# Changing a minibinder for stage II sporulation protein AA

The target was stage II sporulation protein AA from Paenibacillus, also called the anti-sigma F factor antagonist. Its binding site was a mostly helical surface, with a hydrophobic patch bordered by polar and charged residues.

Target sequence, possibly one domain of the protein: MSEQPLQIETRKFPSGMVLKLEGDLSKAAEGKLIAGFEQESELGRSIRFLALDLTKVDYINSGGMAVLIRLARMGSKAGVHTFAWGITPHYEKLFRMVGLTEFMMIYPNEFAVMQRIEALEL

Starting minibinder, 69 residues: MDVDKEELVAIIDSADPEWYRRFVARLLRENTSPAGRERVRRILEFFAERASPPIRRAARETLRQLDRQ

Predicted complex (target, then binder):
Amino acid sequence: MSEQPLQIETRKFPSGMVLKLEGDLSKAAEGKLIAGFEQESELGRSIRFLALDLTKVDYINSGGMAVLIRLARMGSKAGVHTFAWGITPHYEKLFRMVGLTEFMMIYPNEFAVMQRIEALEL
Amino acid sequence: MDVDKEELVAIIDSADPEWYRRFVARLLRENTSPAGRERVRRILEFFAERASPPIRRAARETLRQLDRQ
Repeated sequence: MSEQPLQIETRKFPSGMVLKLEGDLSKAAEGKLIAGFEQESELGRSIRFLALDLTKVDYINSGGMAVLIRLARMGSKAGVHTFAWGITPHYEKLFRMVGLTEFMMIYPNEFAVMQRIEALEL
Repeated sequence: MDVDKEELVAIIDSADPEWYRRFVARLLRENTSPAGRERVRRILEFFAERASPPIRRAARETLRQLDRQ
């Protein structure tokens, strides 16, 4: 019954934010991740980009996958482009199989994501 | 695309019925050959056996629809 608590570090920029996640991603993360996204909306911020740094995520169980699915769908409905980097080939294959990559674009690293964001801002 | 079917069921079960329908629609769209359709059928049979009641019922309905094609 022991899970490492997920740590979330948020870096904001004018058009979006980067969430750096560390630890195990499970259903327990839902509150932190969803509330963070909703809080930005309630503060009147019209973010366009949500980027997830998954480099320090050791394990994603089925509940964590469901949380990612929910977050990506909420983003898509709000017109937010969602990105991620730092996952293993196993998780990338799993993301594609379950359909998450239709709502969350996987990139090799933060630099590649920020280049894409810059292009989309034009 | 070979992934652990147990893990796949657990993820889809943890999402919601709309995601299941989206997942199945994509599988059918991407697997149109006779062999591909048989692979999709085997996946759906696994869902019909192992998923939670809502997803099990949806998988059985999908299998019935495939049998009528």

At the start, the binder's N-terminal loop and first helix covered target Met65, Leu94, Met97 and Val98. Its second helix reached target Ile69, Arg73 and the stretch from Arg96 to Phe103.

All structures and binding outcomes here were computed, and none was tested by experiment. Each mutant was made from and compared with the working design, meaning the best design up to that point.

## 1. D2W

D2W made predicted binding much weaker. Binder Asp2, in the N-terminal loop, had only grazed target Lys93, yet the tryptophan mutant could not be placed reliably on the target. So slight a contact did not explain so large a loss.

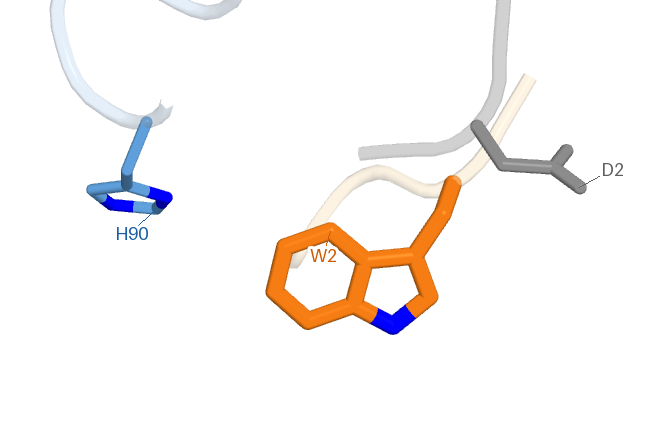
D2W near target His90, with the old side chain in gray, the new one in orange and the target in blue. Each close-up shows one of several predicted models, with close polar atoms joined by dashes; a bond that most other predictions lack is treated as absent in the text.

## 2. W19Y

The W19Y mutant was predicted to bind far worse. In the binder's second helix, Trp19 had lain against target Ile69, Arg73, Val98, Gly99, Leu100 and Phe103 and hydrogen-bonded to the Val98 backbone. With tyrosine, no dependable binding arrangement emerged. In this design, the smaller ring may have left too little hydrophobic contact to hold the binder in place.

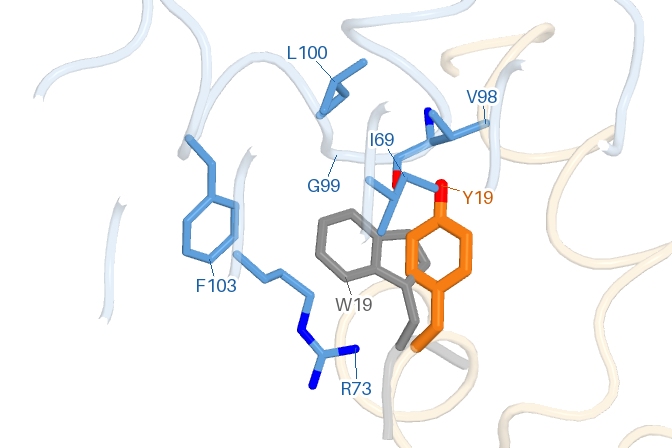
W19Y laid onto the earlier design's pose, with target Ile69, Arg73, Val98 and Phe103.

## 3. R26Q

R26Q was expected to reduce affinity sharply. Binder Arg26, in the second helix, had hydrogen-bonded to the backbone of target Arg96 and Met97 and formed a salt bridge with Glu102. The mutant's placement was uncertain, perhaps because the shorter, neutral glutamine could not replace those interactions.

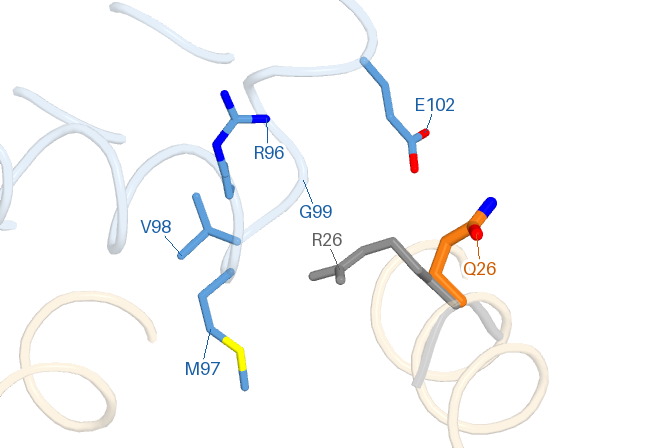
R26Q laid onto the earlier design's pose, with target Arg96, Met97 and Glu102.

## 4. S14F

With S14F, the modelled interaction got weaker. Ser14 in the binder's first helix had only brushed target Ser62 and Ala66, whereas phenylalanine rested against both and against Gly63. The added contact brought no benefit, possibly because a bulky, nonpolar ring suited this partly polar spot poorly.

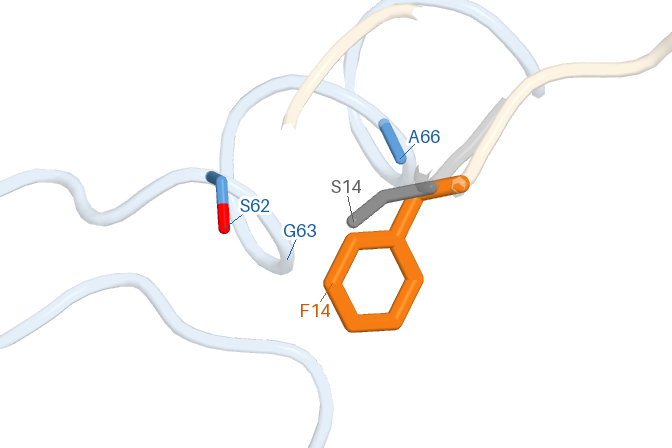
S14F beside target Ser62, Gly63 and Ala66.

## 5. I12F

Predicted binding was stronger with I12F, and the mutant became the working design. Ile12 in the binder's first helix had scarcely reached target Val98, but phenylalanine packed against it. Covering this hydrophobic side chain apparently outweighed losses elsewhere: the salt bridge from binder Asp16 to target Arg73 and the hydrogen bond from binder Arg26 to the target's Arg96 backbone.

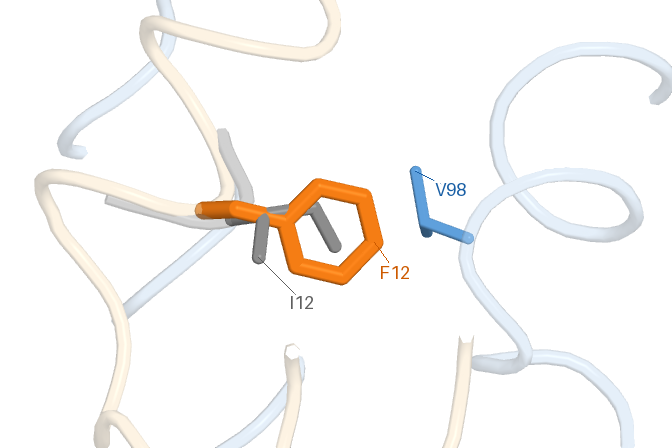
I12F beside target Val98.

## 6. I11M

I11M was expected to hurt binding badly. From the binder's first helix, Ile11 had nestled among target Ser62, Met65, Leu94 and Val98. Methionine is also hydrophobic, but it gave no convincing complex. The site may have depended on isoleucine's compact, branched shape, which a longer and more flexible chain could not copy.

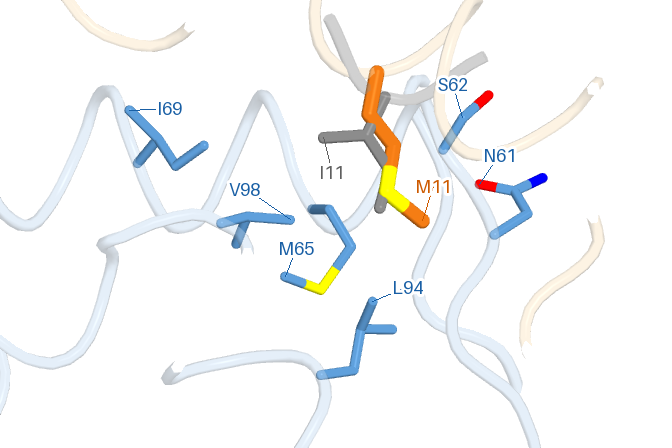
I11M among target Ser62, Met65, Leu94 and Val98.

## 7. K5P

K5P left predicted binding about the same and was not kept. Neither lysine nor proline made lasting contact with the target. Proline usually disrupts helices, but binder position 5 lay near the start of the first helix, where its missing backbone NH probably mattered little.

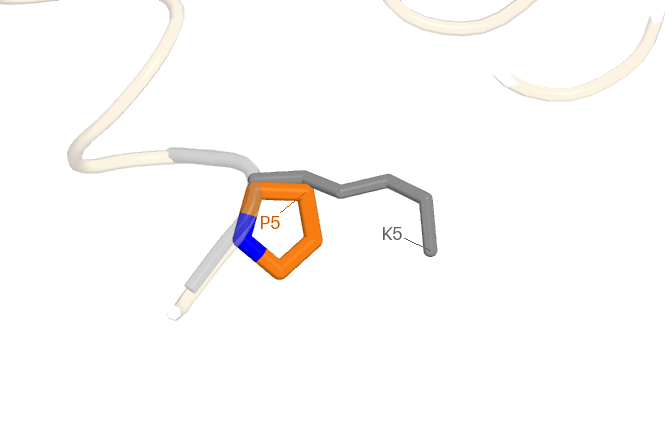
K5P, with no target residue close enough to be drawn.

## 8. F12Y

The modelled interaction became far weaker with F12Y. Binder Phe12 had packed against target Val98, while tyrosine made only glancing contact. Tyrosine differs only by a hydroxyl, and the cost of burying that polar group may have kept the ring from settling against the valine.

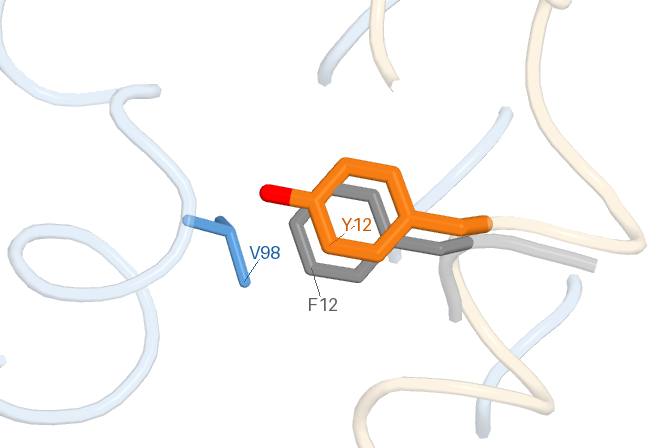
F12Y beside target Val98.

## 9. F23Y

F23Y was expected to reduce affinity. Phe23 in the binder's second helix had leaned on target Met97. Tyrosine hardly reached that residue, and binder Leu8 lost its contact with it too. The added hydroxyl probably disturbed the nonpolar cluster around the methionine.

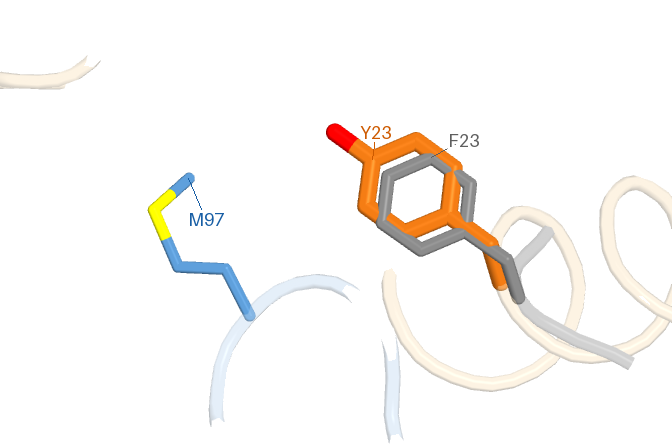
F23Y beside target Met97.

## 10. S14Q

The S14Q mutant was predicted to bind about as well as the working design, so serine stayed. Binder Ser14 by now hydrogen-bonded to target Ser62, and glutamine did the same, suggesting that either polar side chain suited the spot. The salt bridge between binder Asp16 and target Arg73 reappeared without a clear benefit.

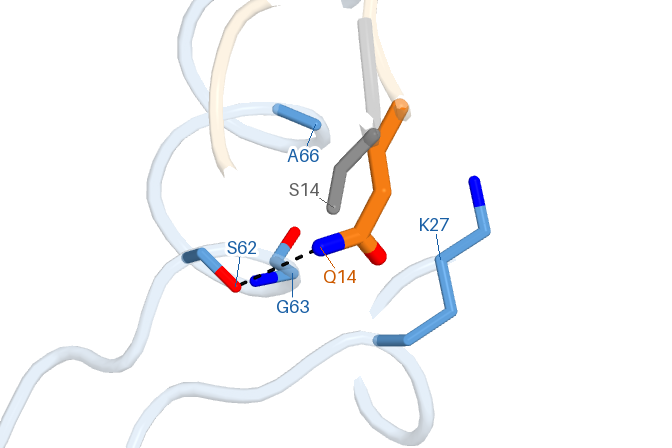
S14Q with target Lys27, Ser62, Gly63 and Ala66.

## 11. W19Y

Made in the design carrying Phe12, W19Y was expected to enhance affinity and was carried forward. Like tryptophan, binder Tyr19 packed against target Ile69, Arg73 and Val98 and hydrogen-bonded to the Val98 backbone. It gave up packing against target Gly99 and Phe103 but added hydrogen bonds to the backbone of Gly99 and Leu100, plausibly because its hydroxyl could both donate and accept them.

The same change had greatly weakened predicted binding in mutant 2, which differed only in having Ile12. Phe12 may have steadied the binder enough for the smaller ring to trade packing for hydrogen bonds. A change's value can thus depend on the rest of the design.

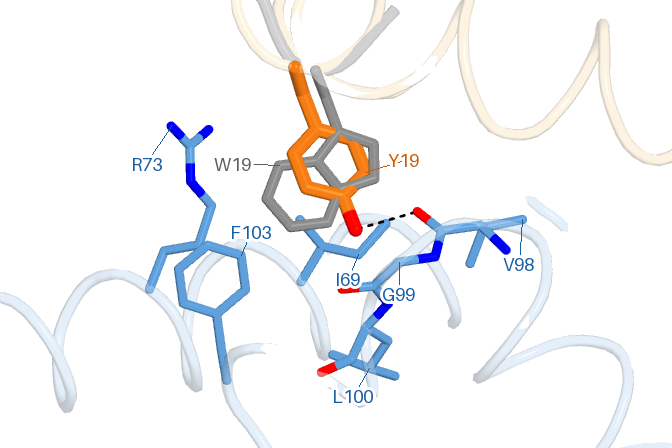
W19Y with target Ile69, Arg73, Val98, Gly99 and Leu100.

## 12. R22G

R22G weakened predicted binding. Arg22 in the binder's second helix had formed a salt bridge with target Glu102 and lain against Phe103. Glycine kept neither contact, and the salt bridge from binder Glu18 to target Arg73 also disappeared. Glycine's flexibility may have loosened the helix as well.

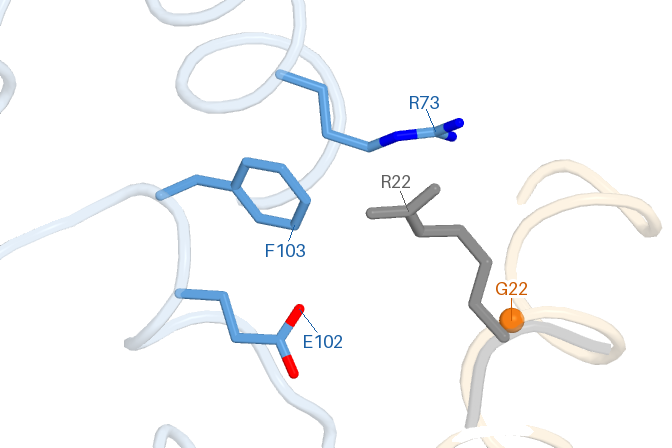
R22G with target Arg73, Glu102 and Phe103.

## 13. L8Y

With L8Y, the design was predicted to bind much worse. Leu8 in the binder's first helix had sat against target Met97, and the mutant found no reliable position on the target. Tyrosine was probably too bulky or too polar for this hydrophobic space.

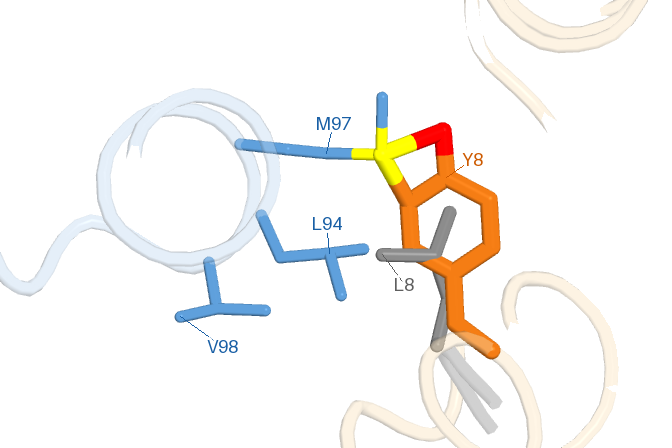
L8Y near target Leu94, Met97 and Val98.

## 14. R39E

Expected affinity was essentially unchanged by R39E, which was not retained. Binder position 39 lay in the third helix, and neither side chain had persistent contact with the target. That probably explained why even a charge reversal made little difference.

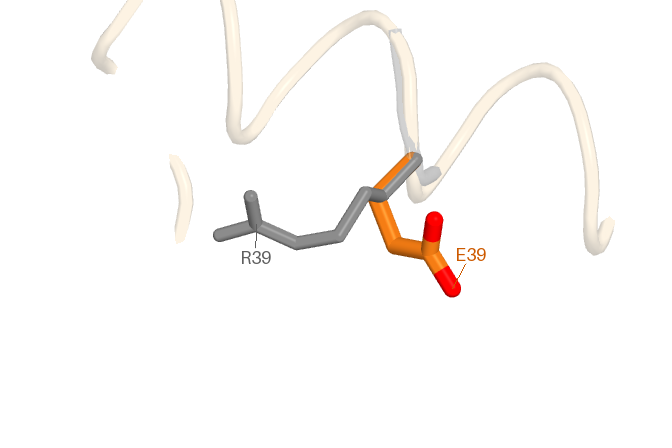
R39E, with no target residue near enough to be drawn.

## 15. Y19E

Y19E made the modelled interaction much weaker. Binder Tyr19 had combined packing against target Ile69, Arg73 and Val98 with hydrogen bonds to the target's backbone. Glutamate could in principle pair with Arg73, but no trustworthy complex was predicted. Losing the ring and putting a charge beside hydrophobic residues were likely causes.

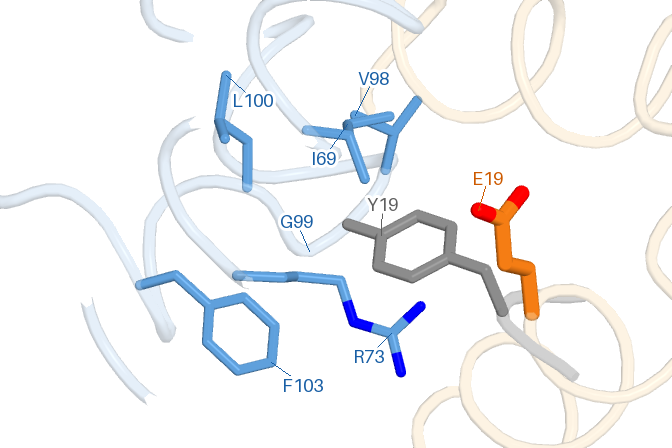
Y19E laid onto the earlier design's pose, with target Ile69, Arg73, Val98 and Leu100.

## 16. R22W

R22W had little effect on predicted binding and was not adopted. Binder Trp22 lost arginine's salt bridge to target Glu102 but packed against Gly99, Glu102 and Phe103. Binder Phe23 shifted from target Met97 to Val98, binder Tyr19 lost its packing against Val98, and binder Glu30 came close to the like-charged target Glu102. The gains and losses seemed to cancel.

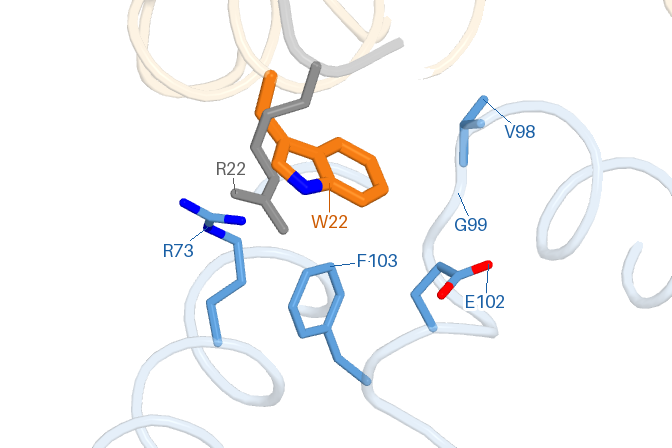
R22W with target Gly99, Glu102 and Phe103.

## The final design

The best design was mutant 11, carrying I12F+W19Y. It was predicted to bind far better than the starting design, and its interface was modelled with confidence.

Final sequence: MDVDKEELVAIFDSADPEYYRRFVARLLRENTSPAGRERVRRILEFFAERASPPIRRAARETLRQLDRQ

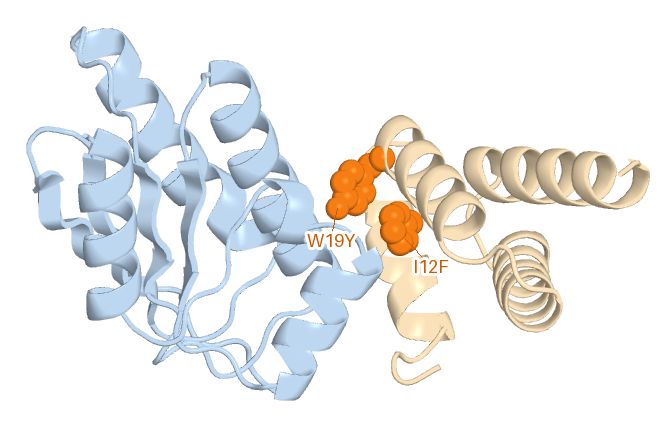
The final complex, with the target in pale blue, the binder in pale orange and the I12F+W19Y side chains as orange spheres.

## What this target wants from a binder

The predictions favored closely fitting, nonpolar side chains over target Met65, Leu94, Met97 and Val98, supplied by binder Leu8, Ile11, Phe12 and Phe23. Phenylalanine was preferred to isoleucine at position 12. Tyrosine at 8, 12 or 23 and methionine at 11 were all expected to hurt.

At binder position 19, the predictions favored an aromatic ring able to hydrogen-bond to the target backbone around Val98. Tyrosine did best alongside Phe12, while tryptophan did better alongside Ile12.

Around this core, the final model paired binder Asp16 and Glu18 with target Arg73, though neither position was varied. The predictions preferred arginine at binder position 26 for reaching the target backbone, a large side chain such as arginine or tryptophan at 22, and a polar one such as serine or glutamine at 14. They argued against tryptophan at 2, phenylalanine at 14, glutamate at 19, glycine at 22 and glutamine at 26. The changes at 5 and 39, which lacked lasting target contact, offered no predicted gain.